The binder covers a lysine- and arginine-rich surface on an HNH endonuclease from Cyanophyceae, spanning strands, loops and neighbouring helices. The starting design is a helical minibinder of 71 residues. All structures and binding outcomes here are computed, not measured.

Target: MKRSLWLFRLLQQMMFCKYCQTEQDEQNFEVASIVKGKAYRRLKCRSCKQSRQNQRRQKLYSWLSDYKKTVYCSKCGFSDYRALDFHHLNPNEKDFAVADLVSRGASLTKIKKEIEKCVILCANCHRIEHWGNGM

Starting binder: QNSDLDQFIRELMDFIDDLEDEVDDEEEFLSRVRREARRLIRELRLSPSLRREAREYTRSILAYYAPKFNQ

Computed backbone of the complex, before any changes:
Amino acid sequence: MKRSLWLFRLLQQMMFCKYCQTEQDEQNFEVASIVKGKAYRRLKCRSCKQSRQNQRRQKLYSWLSDYKKTVYCSKCGFSDYRALDFHHLNPNEKDFAVADLVSRGASLTKIKKEIEKCVILCANCHRIEHWGNGM
Amino acid sequence: QNSDLDQFIRELMDFIDDLEDEVDDEEEFLSRVRREARRLIRELRLSPSLRREAREYTRSILAYYAPKFNQ
Repeated sequence: MKRSLWLFRLLQQMMFCKYCQTEQDEQNFEVASIVKGKAYRRLKCRSCKQSRQNQRRQKLYSWLSDYKKTVYCSKCGFSDYRALDFHHLNPNEKDFAVADLVSRGASLTKIKKEIEKCVILCANCHRIEHWGNGM
Repeated sequence: QNSDLDQFIRELMDFIDDLEDEVDDEEEFLSRVRREARRLIRELRLSPSLRREAREYTRSILAYYAPKFNQ
């Protein structure tokens, strides 16, 4: 008789996600803390977590595009945002590429601080600048 | 296994999950989480030993979120 396997499946813990309004297996909720050997899970399911992270990244891409529309190449004045780059003034102060921070969903504060280390160059001026620096 | 501590943990996590969607700034996030934890400790009238456990949980959950702000 396979009563123990069937009973074991019935003892699965269910948790409710208010963000998608579904009951789900507790394994769909990430462990956020372990204190004295006891695990405590998030109340947002993995699917809702992923959806909110995707929405955040889309907001950051939109913000970056809008920011680029307000700036121009500091060397030649070219202003088409699709070909504007962030050039770090001091390579030793570079923590990340700005585009990498946006794709990782970094905080807006961190993105803005990294931009402050940069000048805006169009693709042509940026490529020329790297050639002059032995790149 | 105290039901008051379990209630603290559930209520704080519910607050944090909503706050994550509303707040992008690390200092504001940490400040609001700490303030809510203090409020819950008072509201639930946690015993001295349970207050210590509640603070330990709060530190643990803030460490879970720290990589999001320090990336």

Each candidate applies swaps to the current lead, initially the starting binder. Swapped residues are always the binder's, and the residues they touch are the target's.

How does D17->S + L50->D + Y57->F compare with the current lead? D17 salt-bridges target R42 and touches Y19, L43 and K44; L50 has no steady partner; Y57 rests against S33 and V35.

Predicted binding matches closely, so the lead stays. S17 hydrogen-bonds to Y19 and touches L43, D50 stays unengaged, and F57 adds Y40. These contacts may offset the lost salt bridge.

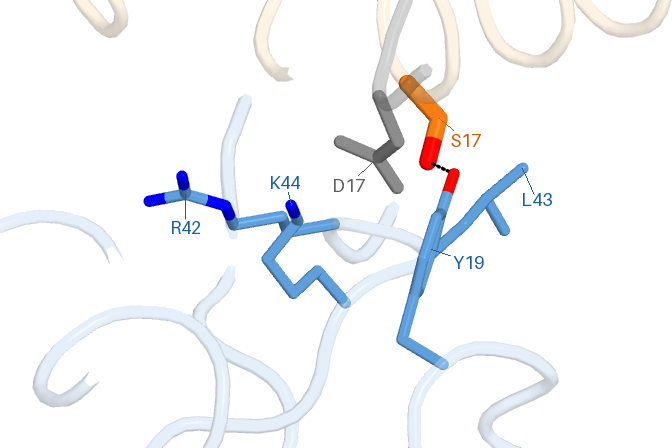
D17->S near target Y19, R42, L43 and K44, with the old side chain gray, the new orange and target residues blue. These views use one predicted model apiece and draw its polar contacts as dashes; some don't hold up in repeat predictions, and the text doesn't count them.

What would you expect from D17->F + E20->W? Both acids pair with target R42, and E20 also with K44.

Expect far weaker binding. The binder shifts position, with F17 against A32 and R42 and W20 lacking a steady partner. Bulky aromatics probably substitute poorly for acids on this basic patch.

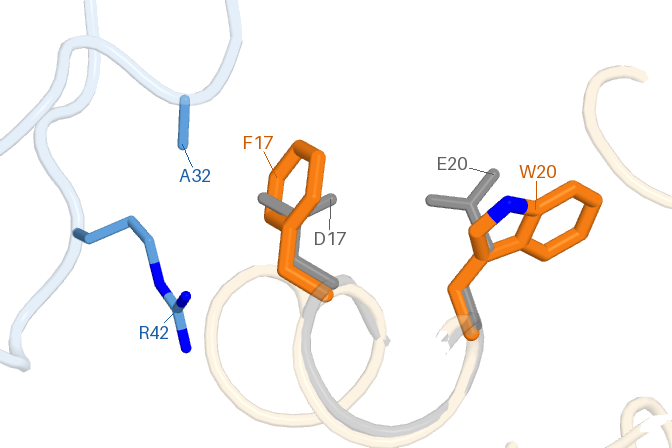
D17->F + E20->W near target A32 and R42, with the old binder overlaid on the new pose.

Does D21->E + K68->L + N70->G improve affinity? D21 pairs with target K44 and R52, K68 has no steady contact, and N70's backbone hydrogen-bonds to K110.

Yes, predicted affinity improves, and this becomes the current lead. The longer E21 keeps the K44 bridge, lies against Y19 and bonds to R52 through its backbone. L68's backbone bonds to R56, while G70 grazes R104 through A106 and K110. Any of the three could contribute.

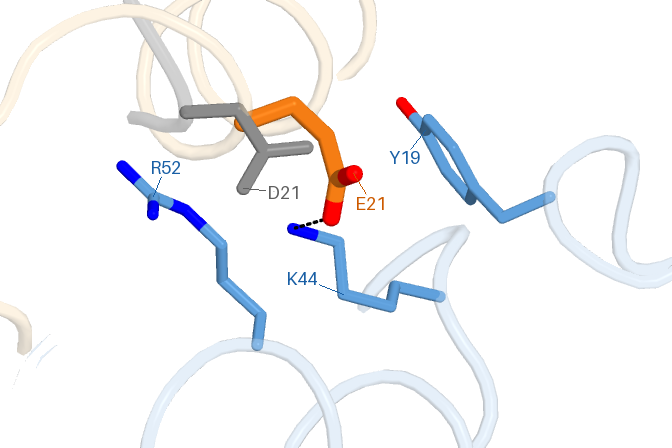
D21->E near target Y19, K44 and R52.

Following D18->V + E26->V + Y57->K, how does binding compare? D18 pairs with target K18 and hydrogen-bonds to Y19, E26 grazes S107, and Y57 contacts S33 and V35.

It is predicted to bind worse. V26 settles against S107, but V18 only brushes its partners and K57 keeps only V35. Binder D14 and D17 also lose salt bridges, suggesting a loosened polar network.

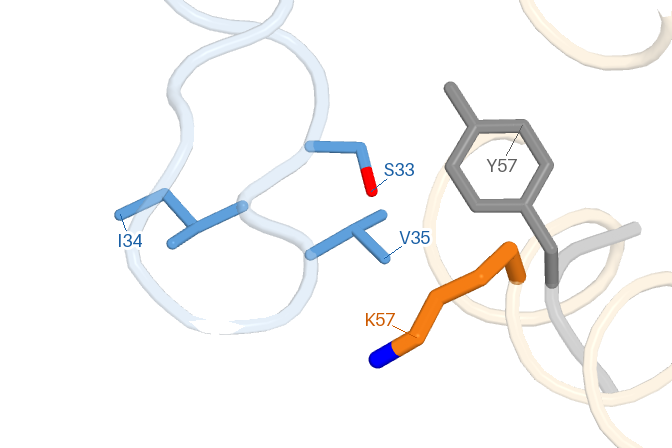
Y57->K near target S33, I34 and V35.

How does D17->A + E20->D + Q71->A measure up? D17 and E20 share target R42, E20 also engages K44 and R52, and Q71 grazes R104 and K110.

It falls far short in the prediction, and the pose changes. A17 touches R42, while D20 and A71 hold nothing steadily. Aspartate may be too short at position 20, though the alanines could also matter.

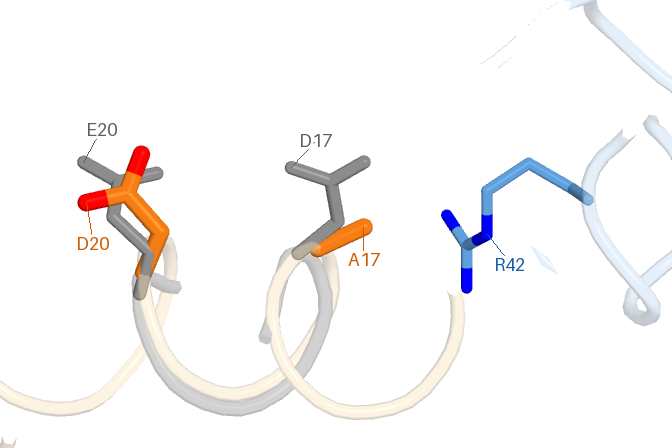
D17->A + E20->D near target R42, with the old binder overlaid on the new pose.

What should E21->T + D25->E do? E21 contacts target Y19, K44 and R52, and D25 hydrogen-bonds to T109.

Expect stronger binding; both swaps join the current lead. T21 trades the K44 salt bridge for a hydrogen bond, and binder E20 gains a bridge to target R52. E25 adds bonds to the backbone of L108 and T109, plausibly through its extra reach.

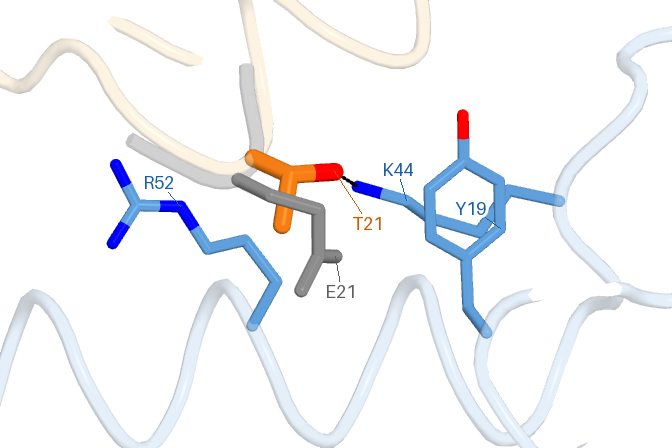
E21->T near target Y19, K44 and R52.

Does T21->D + Y65->I + G70->N raise affinity? T21 hydrogen-bonds to target K44 and R52, Y65 lies against R42, and G70 skims the region around G105.

No, predicted affinity drops sharply. D21 pairs with K44 and N70 makes only glancing contact. I65 loses R42, and binder E20 loses its bridge to target R52. Removing the ring beside an arginine may be part of the cost.

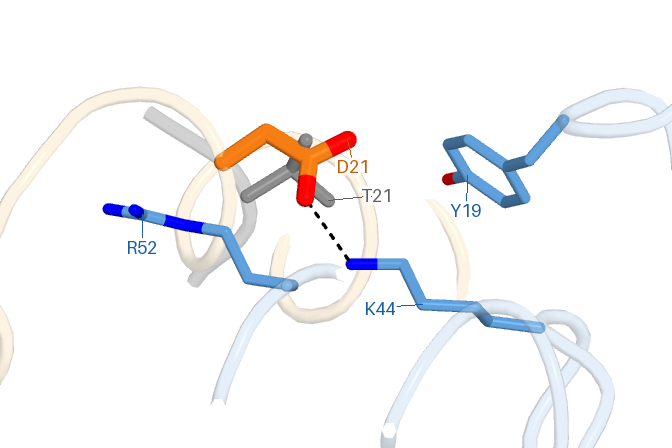
T21->D near target Y19, K44 and R52.

After E20->I + E22->A, how does the binder fare? E20 bridges target R42, K44 and R52, whereas E22 only brushes R52.

Modelled binding is far worse. I20 merely grazes those three residues, and A22 has no steady partner. Losing three salt bridges is the likeliest cause.

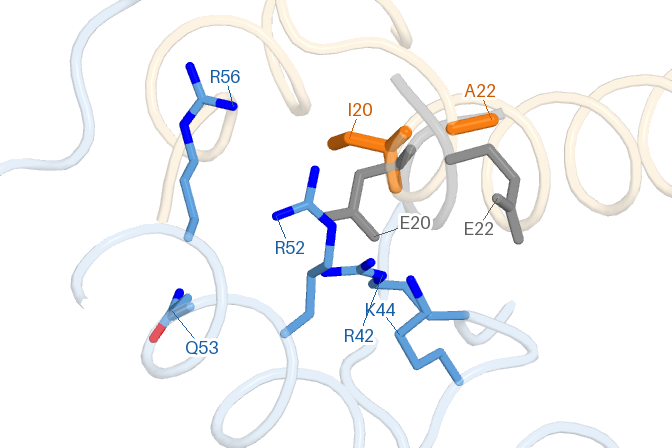
E20->I + E22->A near target R42, K44 and R52.

Where does D6->E + D14->E stand against the lead? D6 engages target K38 and Y40, and D14 engages K18 and L43.

The predictions match closely, and the lead stays. Both glutamates keep their lysine salt bridges, so these sites appear to accept either acid.

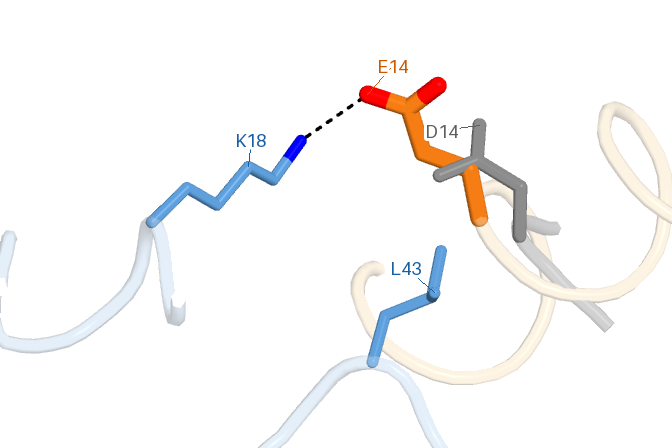
D14->E near target K18 and L43.

What do you expect of D18->E + T21->D + Y57->F? D18 bonds to target K18 and Y19, T21 to K44 and R52, and Y57 to S33.

Expect weaker binding. E18 and D21 pair with K18 and K44 respectively, but E18 lacks the Y19 hydrogen bonds and F57 the S33 bond. Since an earlier candidate tolerates F57, positions 18 and 21 are likelier causes.

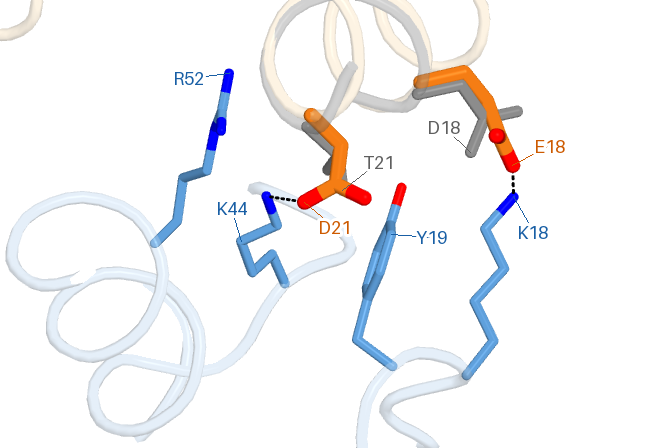
T21->D + D18->E near target K18, Y19, K44 and R52.

Is affinity improved by E20->K + Y64->F? E20 pairs with target R42, K44 and R52, while Y64 hydrogen-bonds to E30 and touches A32 and R42.

No, predicted affinity falls steeply, and no reliable complex emerges. Charge repulsion at position 20 is a plausible cause, although removing the tyrosine hydroxyl may contribute.

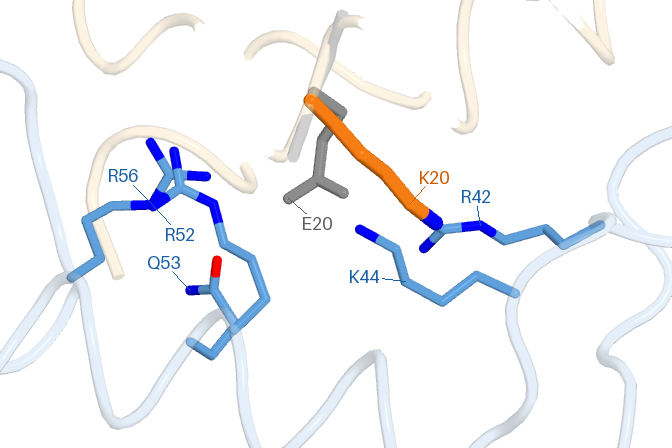
E20->K, overlaid on the earlier pose, near target R42, K44 and R52.

With L5->Y + D18->V + F69->Q, how does binding compare? L5 grazes target V35 and K36, D18 holds K18 and Y19, and F69 rests against R56.

It is predicted to bind far worse, with a placement too uncertain to read contacts from. Losing both the acid at 18 and the ring at 69 could explain this.

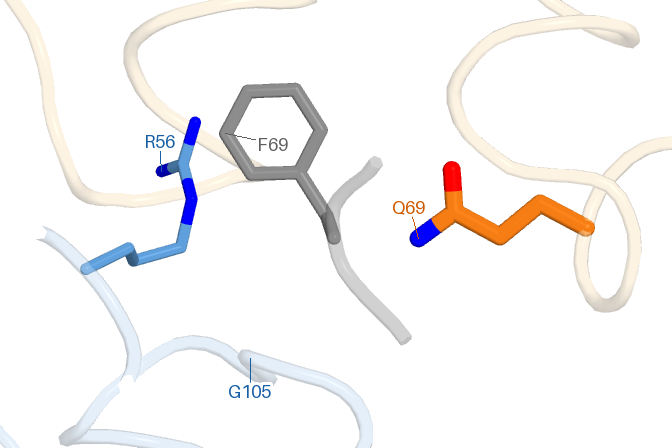
F69->Q, overlaid on the earlier pose, near target R56 and G105.

How does E22->R + E53->D + Y65->S compare with the lead? E22 brushes target R52, E53 pairs with K36, and Y65 leans on R42.

It falls far short in predicted binding. R22 and D53 preserve their contacts, but S65 loses R42, and binder E20 again loses its bridge to target R52. This points to Y65, though added positive charge may also hurt.

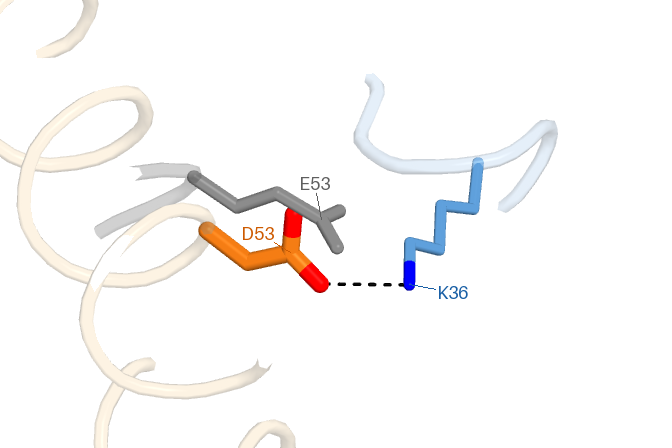
E53->D near target K36.

What would E25->D + G70->N do? E25 hydrogen-bonds to target L108 and T109, and G70 lightly touches R104 through A106 and K110.

Expect weaker binding. D25 scarcely reaches T109, and N70 grazes S107 and K110. The shorter acid probably cannot reach the target backbone, though the two swaps' effects cannot be separated.

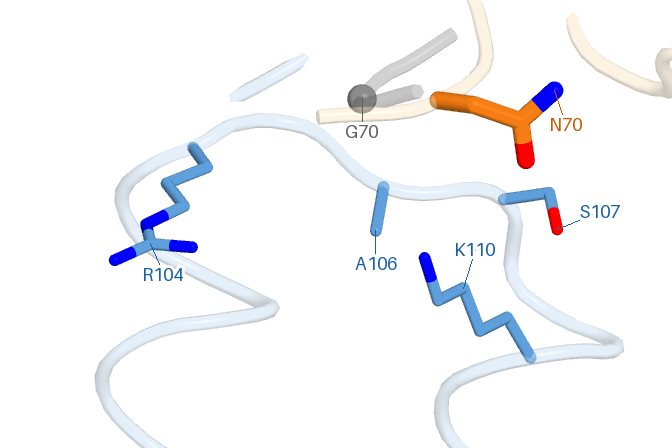
G70->N near target R104, A106, S107 and K110.

Does D14->R + D17->T + Y57->K strengthen binding? D14 pairs with target K18, D17 with R42, and Y57 contacts S33 and V35.

No, predicted affinity drops greatly. R14 touches L43, T17 contacts Y19, L43 and K44, and K57 keeps V35, but both salt bridges vanish. Adding two positive charges against a basic surface probably compounds the loss.

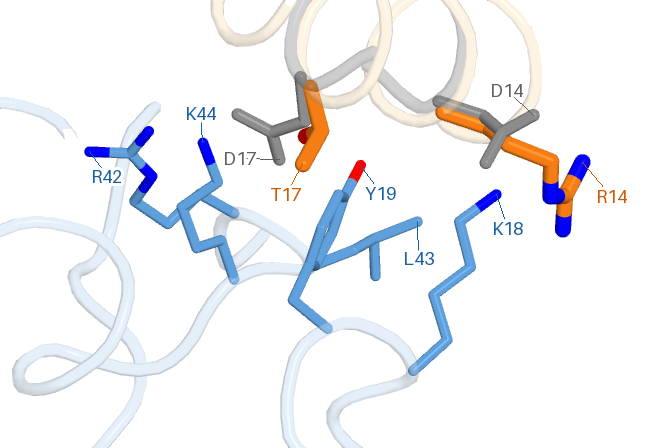
D17->T + D14->R near target K18, Y19, R42, L43 and K44.

Following E22->V + E53->I, where does the binder stand? E22 skims target R52, and E53 salt-bridges K36.

It is predicted to bind comparably, so the lead stays. V22 still skims R52, while I53 lets go of K36, suggesting that this bridge contributes little.

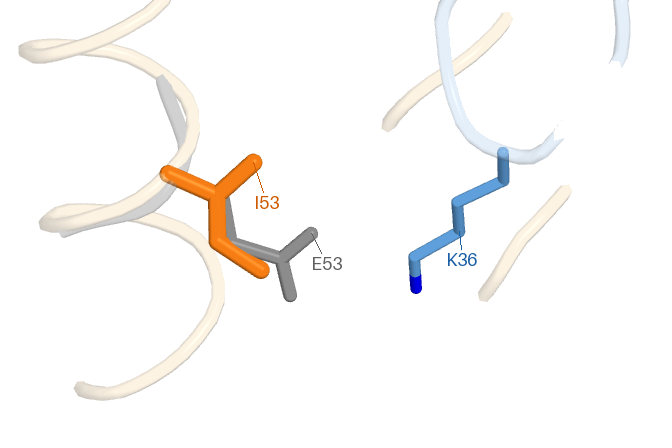
E53->I near target K36.

The best design overall carries D21->T + D25->E + K68->L + N70->G. Its interface is confidently modelled, and it is predicted to bind far better than the start.

Final binder: QNSDLDQFIRELMDFIDDLETEVDEEEEFLSRVRREARRLIRELRLSPSLRREAREYTRSILAYYAPLFGQ

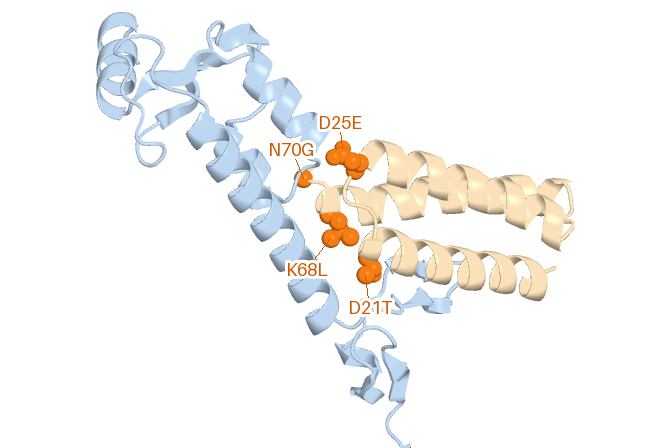
The final complex, with the target pale blue, the binder pale orange and side chains that differ from the start as orange spheres.

The predictions favor an acidic first helix on the binder: E20 among target R42, K44 and R52, D18 against target K18 and Y19, and either acid at positions 6 and 14. They also favor threonine at 21 together with glutamate at 25, which reaches the backbone of target L108 and T109. Position 17 suits aspartate and tolerates serine.

On the binder's third helix, they favor aromatics: tyrosine or phenylalanine at 57 against target S33 and V35, Y64 and Y65 against target R42, and F69 against target R56. Binder L68 and G70 belong to the favored combination, while positions 22 and 53 appear more forgiving. Because every candidate combines swaps, these individual preferences remain inferences. The predictions argue against adding positive charge toward this surface, shortening E20 or E25, removing the acid at 18 or 20, and stripping away the aromatic rings.